# A nanobody against a Rhodococcus MmcQ/YjbR protein

The surface we are looking at was a largely helical patch on an MmcQ/YjbR family DNA-binding protein from Rhodococcus, where aspartates and glutamates lay among leucines and an arginine. A nanobody covered it with its three binding loops, the CDRs. Every structure here was modelled, and every effect on binding was a computer's judgment of that model, never a measurement.

Target sequence: MSSPIDDLLHHCRSLGLTADVGTMFRSPALRCEGKVFAFVGHNDTLIVKLPHDRIAELDADGLGHQVTMGERTMREWAEVPAGPAPELWNDLTVEAYRFVSSLVS

Starting nanobody: QVQLQESGGGLVQAGGSLRLTCALSERTDSLRALGWFRQPPGKEREFVASLFWKSSSTHYTDSVKGRFTISRDNAENTLYLQMNSLKTEDTAVYYCAASERFTTRRLSPYAYWGQGTQVTVSS

The two are predicted to dock like this:
Amino acid sequence: MSSPIDDLLHHCRSLGLTADVGTMFRSPALRCEGKVFAFVGHNDTLIVKLPHDRIAELDADGLGHQVTMGERTMREWAEVPAGPAPELWNDLTVEAYRFVSSLVS
Amino acid sequence: QVQLQESGGGLVQAGGSLRLTCALSERTDSLRALGWFRQPPGKEREFVASLFWKSSSTHYTDSVKGRFTISRDNAENTLYLQMNSLKTEDTAVYYCAASERFTTRRLSPYAYWGQGTQVTVSS
């Protein structure tokens, strides 16, 4: 069985996106030009880097919420539980790639 | 682009049933969510029900849970709303909508809308 991160990598590459695998918090993570934009965290949740306003939209739909680490708010990181629609993770991972890619160009 | 057309509205007595149909003009792999919204007289358009296009995950506003069922037919590009145990408060223009983004109850991500069909529930 392929890992969730491998599936997301293959999805990105099928669209012609240039992503590779690195490490974030001892977990495999997807990177764009050395910057992490997505990884799968504990309890089968996708962690993706997105604009703050986009995270608020996901929260309003009940699809995800802003990541916090202790008392620190991670303004541009969303936590998205696994759901019955695997395309959700694919779509958000591509959104995260494009967001992070725009920051490094 | 994709066009949506509702049918099946009408006048029905309280306690009755209606089935709304929404025809989509073309098959599109870009759609992520389909939904039903309604606009009661003198009020703003409100969420009724939605589903994710490929997974059949469904979401309902509280006032219709157990009475309304959203469903679809992939082969015919058709969305349905089965409305049972209708109440006078269900009187509204009903709209179907489609989004190319995953969303549930928020209106703004739904970019494609039908013209609406009137449902009137009399006591």

Numbering runs sequentially along each chain, not by an antibody scheme, and mutations always belong to the nanobody. At the outset, its CDR1 residue R32 formed a salt bridge with target D91, and F52 in CDR2 rested on target L63. From CDR3, F102 lay against target A85, E87, L88 and D91, while positions 103 to 106 gathered around target D61. Each round mutated the best design so far, the parent sequence.

## Round 1

R101Y+T104S+R106K+P109R, all in CDR3, was predicted to bind better and became the parent sequence. R101 had paired with target E57, but close to the like charge of target R54. Y101 packed on target E95 instead, and R109 took up both the salt bridge and the awkward neighbor, where proline had made no steady contact.

K106 traded arginine's bridge with target D61 for bridges with D53 and E57, while S104 kept hydrogen bonding to D61. Elsewhere, nanobody K54 paired with target E87, F102's backbone bonded to target R54, and R105's backbone released D61. Better charge pairing plausibly helped, though no single mutation could take the credit.

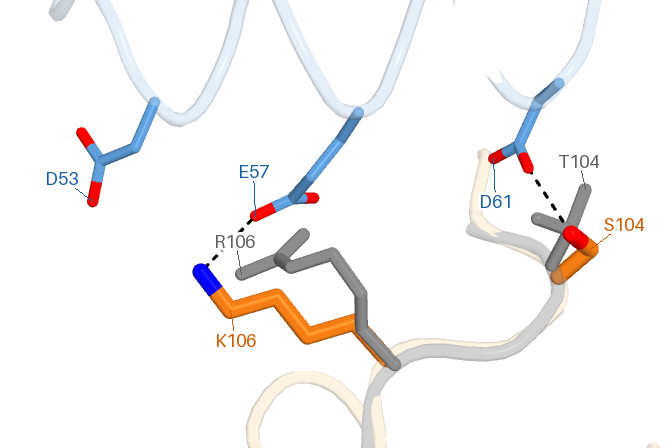
R106K and T104S near target D53, E57 and D61, with the old binder laid onto the new pose, old side chains gray, new ones orange and target residues blue. Each close-up shows one of several predicted models, with close polar atoms joined by dashes; the text goes by what most predictions agree on, which may be fewer bonds.

## Round 2

With E100Y+Y101D+R109H, predicted affinity fell sharply. The model could not place this variant reliably, so its contacts were unknown. Aspartate at 101 would have brought negative charge toward target E95, and the mostly neutral histidine would have been a poor substitute in the salt bridge with target E57.

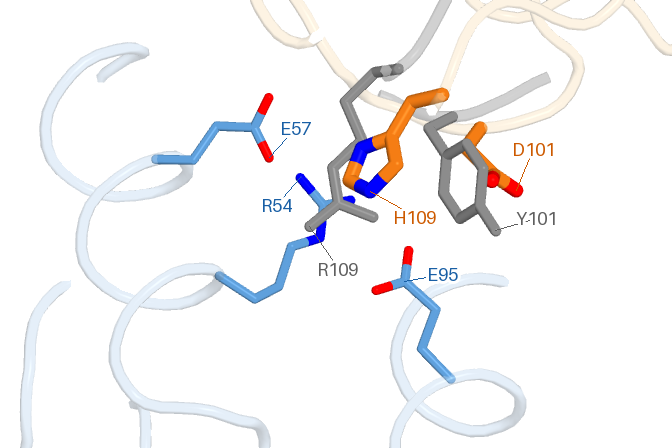
R109H and Y101D with target R54, E57 and E95.

## Round 3

F102W+S104Y+R105G was predicted to bind far worse, and no dependable complex emerged. Larger rings may have crowded F102's seat on target L88 and S104's hydrogen-bonding site at target D61. R105 had only grazed the target, but glycine could have loosened the loop.

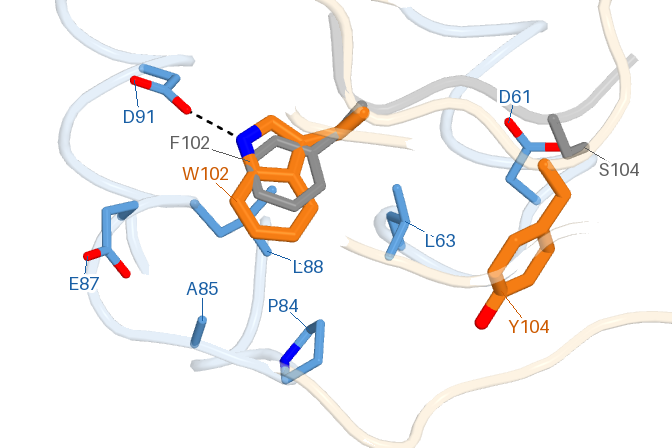
F102W and S104Y with target D61, L88, D91 and nearby residues.

## Round 4

Predicted affinity dropped steeply for R32E+S57E+E100D+Y101D, which had no trustworthy placement. The mutations added negative charge opposite an acidic surface and reversed the charge that had paired with target D91, making repulsion a reasonable suspect.

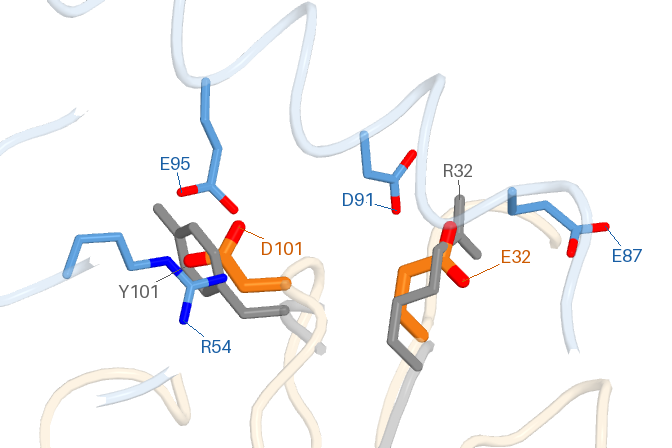
R32E and Y101D with target R54, E87, D91 and E95.

## Round 5

R32T alone was predicted to bind much worse, leaving the binding orientation uncertain. Arginine had stretched along target E87 and D91 and formed a salt bridge with the latter. Threonine is short and uncharged, so we can infer that reach, charge or both mattered here.

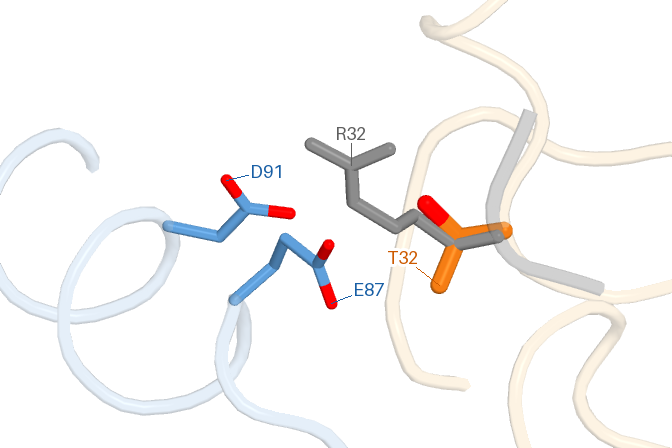
R32T with target E87 and D91.

## Round 6

E100D left predicted affinity essentially unchanged, and the parent sequence stayed. Glutamate had merely brushed target D91, and the shorter aspartate made no lasting contact. There was apparently little to lose.

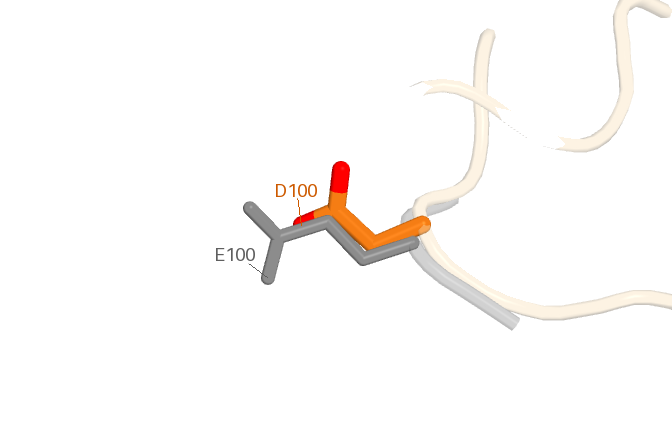
E100D, with no target residue close enough to be drawn.

## Round 7

For S55E+Y101F+F102I, predicted affinity fell. Isoleucine preserved the backbone bond to target R54 and the packing on L88 and D91, but gave up A85 and E87. F101, lacking tyrosine's hydroxyl, only skimmed target R54 and E95. In CDR2, E55 exchanged serine's packing on target P84 for glancing contacts, and nanobody K54 lost its salt bridge with E87. These losses may have added up.

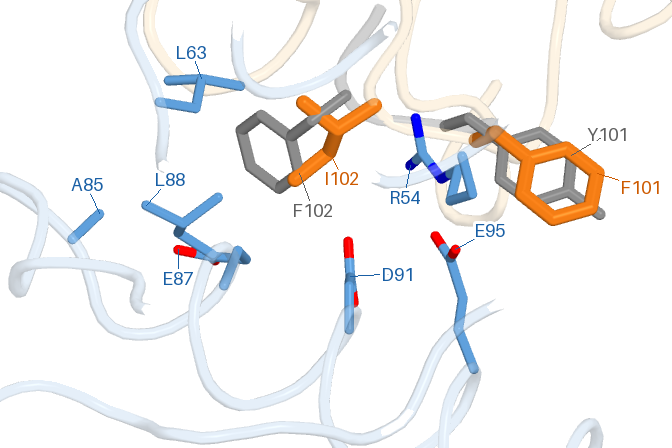
F102I and Y101F with target R54, L88, D91, E95 and neighbors.

## Round 8

R32Q+F52Y+Y101R+S104D was predicted to bind far worse, with no reliable structure to inspect. Glutamine removed the charge facing target D91, and aspartate put an acid where serine had bonded to target D61. Either could have hurt, and the effects of the other mutations could not be separated out.

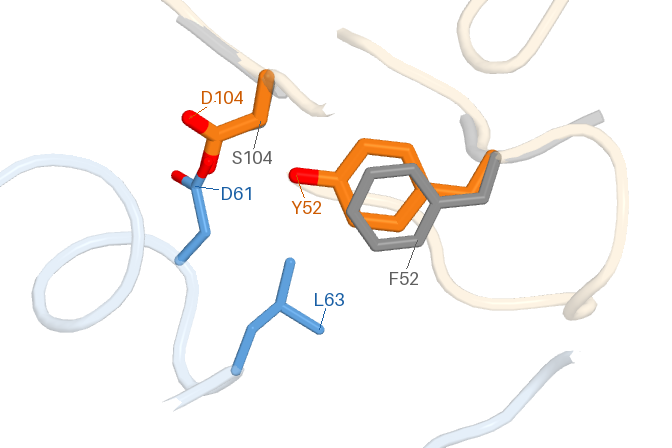
S104D and F52Y near target D61 and L63, with the variant laid onto the earlier design's pose.

## Round 9

Predicted affinity rose with K54S+S56G+S57K, and these CDR2 mutations entered the parent sequence. S57 had hardly reached target P84, whereas the long lysine hydrogen bonded to the backbone of target D61. S54 surrendered the salt bridge with target E87, and position 56 still made no steady contact. Nanobody R32 and S55 also lost packing on D91 and P84, respectively. The new lysine bond may have outweighed those losses, but it was not tested alone.

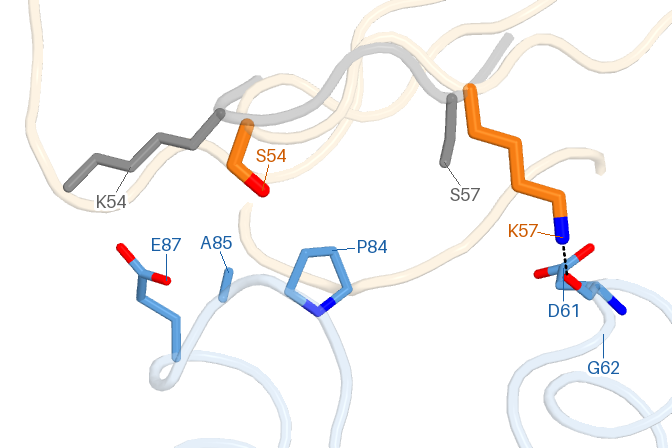
S57K and K54S with target D61, G62, P84, A85 and E87.

## Round 10

R109H by itself was predicted to bind worse. Histidine escaped the like-charge encounter with target R54, but offered target E57 a hydrogen bond in place of packing and a salt bridge. Nanobody K106 lost its bridge to E57 too. A new bond from T103 to E57 and renewed R32 packing on D91 did not compensate, suggesting that E57 favored charged partners.

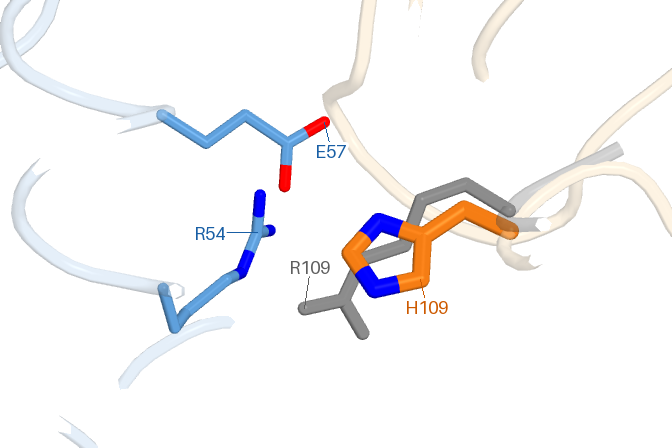
R109H with target R54 and E57.

## Round 11

A large fall in predicted affinity followed S104T+K106L+R109I, and the model settled on no convincing arrangement. K106 had bridged to target D53 and E57, and R109 to E57. Leucine and isoleucine can do neither, and would probably have left those acids poorly partnered.

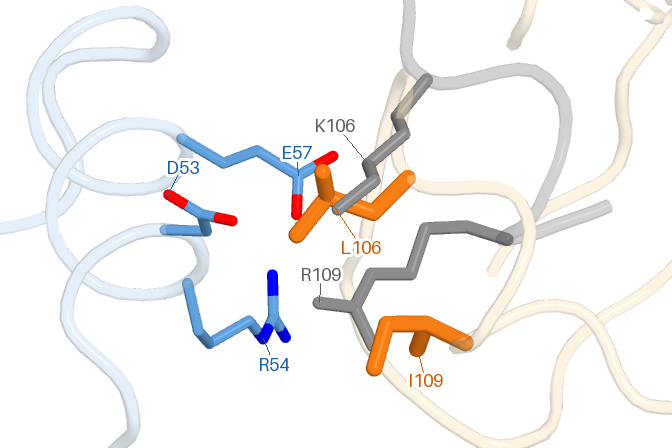
K106L and R109I with target D53, R54 and E57.

## Round 12

T28N+F52Y+K106R+R109I was predicted to bind much worse and could not be positioned with confidence. T28 had made no steady contact, and 106 stayed positive. Suspicion therefore fell more on losing R109's bridge to target E57, or on adding a hydroxyl to the ring packed against target D61 and L63.

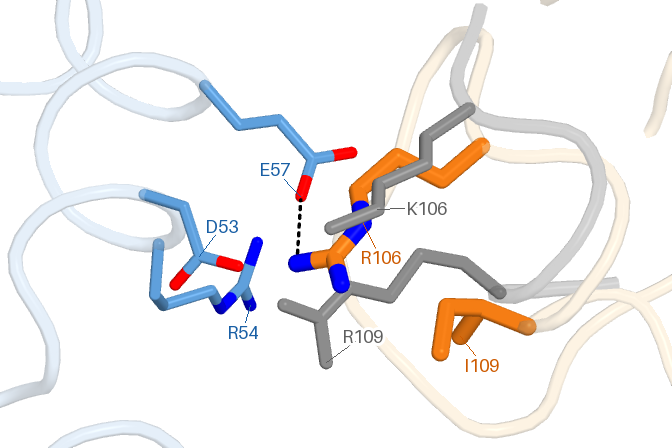
K106R and R109I with target D53, R54 and E57.

## Round 13

With F102M+T103H+S104N, predicted affinity plunged, and the modelled complex was too uncertain to read. A flexible chain replaced the flat ring on target E87, L88 and D91, while bulkier residues replaced the small ones beside target D61. The tip of CDR3 may no longer have fitted.

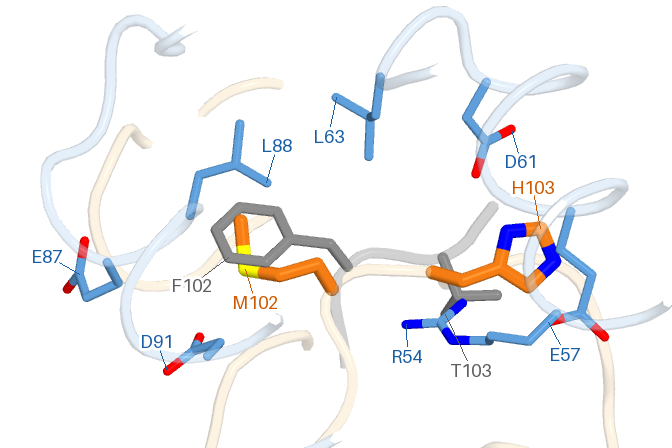
F102M and T103H with target E57, D61, L88, D91 and neighbors.

## Round 14

S54G+F102Y+S104T was predicted to bind far worse. Y102 retained only the packing on target L88, losing E87, D91 and the backbone bond to target R54. T104 kept its hydrogen bonds to target D61 and added packing, while G54 shed only a faint touch on target A85. Although nanobody R32 gained packing on D91, the contacts suggested that tyrosine's hydroxyl was poorly accommodated.

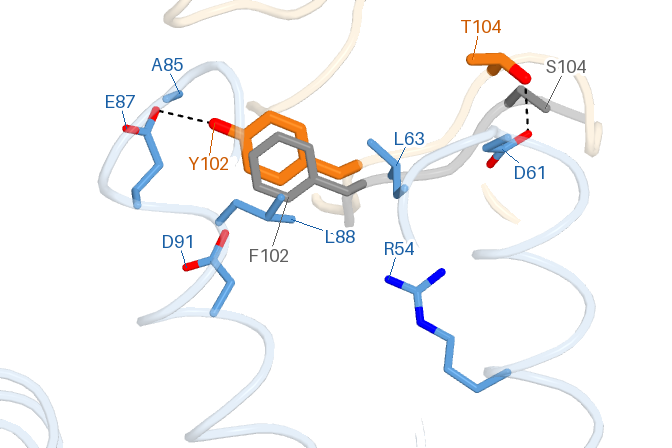
F102Y and S104T with target R54, D61, E87, L88, D91 and neighbors.

## Round 15

T103S raised predicted affinity and joined the parent sequence. Threonine had made only fleeting contact with target E57 and D61, whereas serine hydrogen bonded to E57. Removing a methyl group presumably let the hydroxyl turn toward the carboxylate.

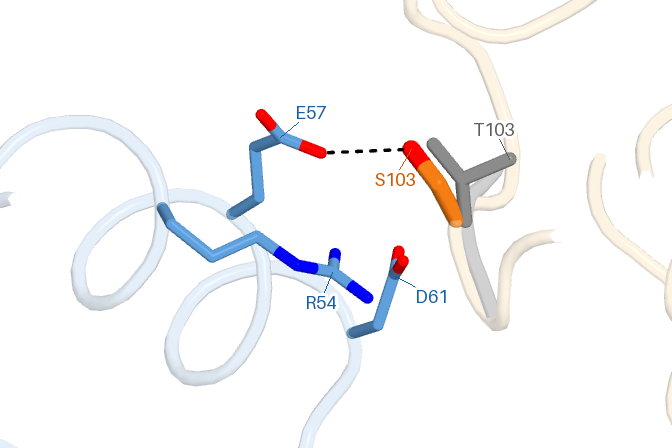
T103S with target R54, E57 and D61.

## Round 16

Predicted affinity fell a long way for F52Y+F102W+S104R. Yet W102 added packing on target P84 and a hydrogen bond to D91, and R104 bonded to and packed on target D61. Meanwhile Y52 lost its packing on D61, K57 lost its bond to that residue's backbone, and R32 shifted its packing from target E87 to D91. Bulk may have displaced useful neighbors, but the contacts did not explain so large a drop.

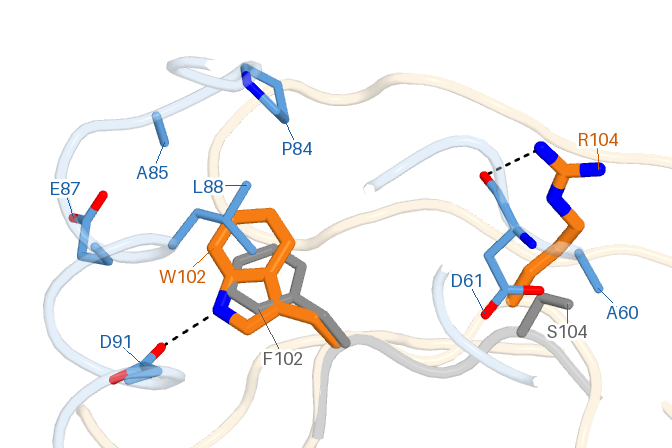
F102W and S104R with target D61, P84, L88, D91 and neighbors.

## Round 17

F52L+F102Y+S104N was predicted to bind much worse, and its placement remained unresolved. Leucine removed the ring lying on target D61 and L63, while the other mutations repeated substitutions from earlier unfavorable combinations. The blame could not be divided.

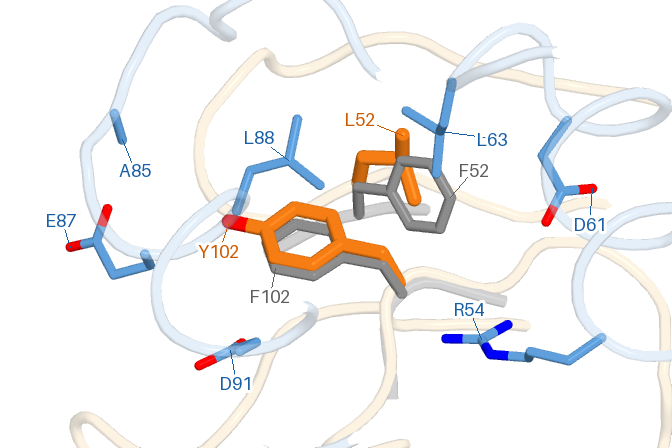
F102Y and F52L with target D61, L63, L88, D91 and neighbors.

## Round 18

R32S on its own lowered predicted affinity greatly. Serine still hydrogen bonded to target D91, but the salt bridge and the packing on E87 were gone. Together with round 5, this suggested that a small hydroxyl could not replace a long, positive side chain.

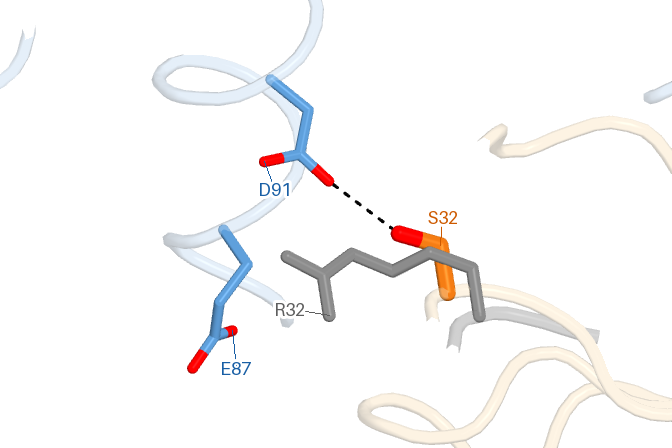
R32S with target E87 and D91.

## The resulting design

The best design came from round 15 and carried K54S+S56G+S57K+R101Y+T103S+T104S+R106K+P109R. It had a confidently modelled interface and was predicted to bind far better than the starting nanobody.

Final nanobody: QVQLQESGGGLVQAGGSLRLTCALSERTDSLRALGWFRQPPGKEREFVASLFWSSGKTHYTDSVKGRFTISRDNAENTLYLQMNSLKTEDTAVYYCAASEYFSSRKLSRYAYWGQGTQVTVSS

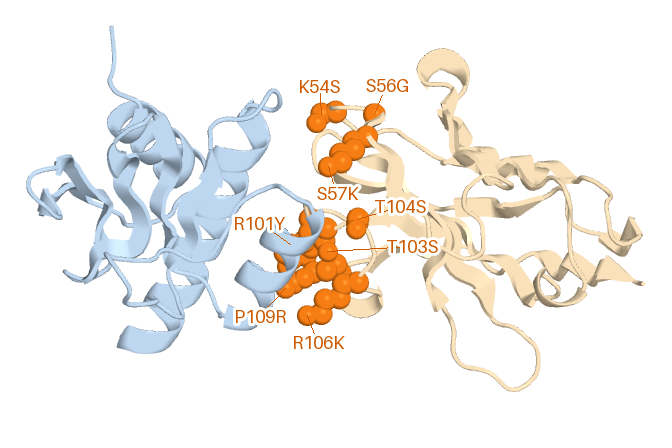
The whole final complex, with the target pale blue, the binder pale orange and side chains that differ from the start as orange spheres.

## What this target wants

The predictions favored long, positive side chains facing the target's acids: R32 at D91, and K106 and R109 at E57. Single mutations supported both arginines, even though R109 sat near target R54. K57, reaching the backbone of target D61, belonged to a favorable combination.

They also favored phenylalanine at 102 against target E87, L88 and D91, phenylalanine at 52 on L63, and tyrosine at 101 on E95, although these positions were only changed alongside others. Small hydroxyl side chains suited the tip of CDR3, with S103 bonding to target E57 and S104 to D61.

The models argued against stripping charge from 32, 106 or 109, adding acids opposite this surface, replacing either phenylalanine, or enlarging 103 and 104. Extra contacts at one position did not guarantee better predicted binding.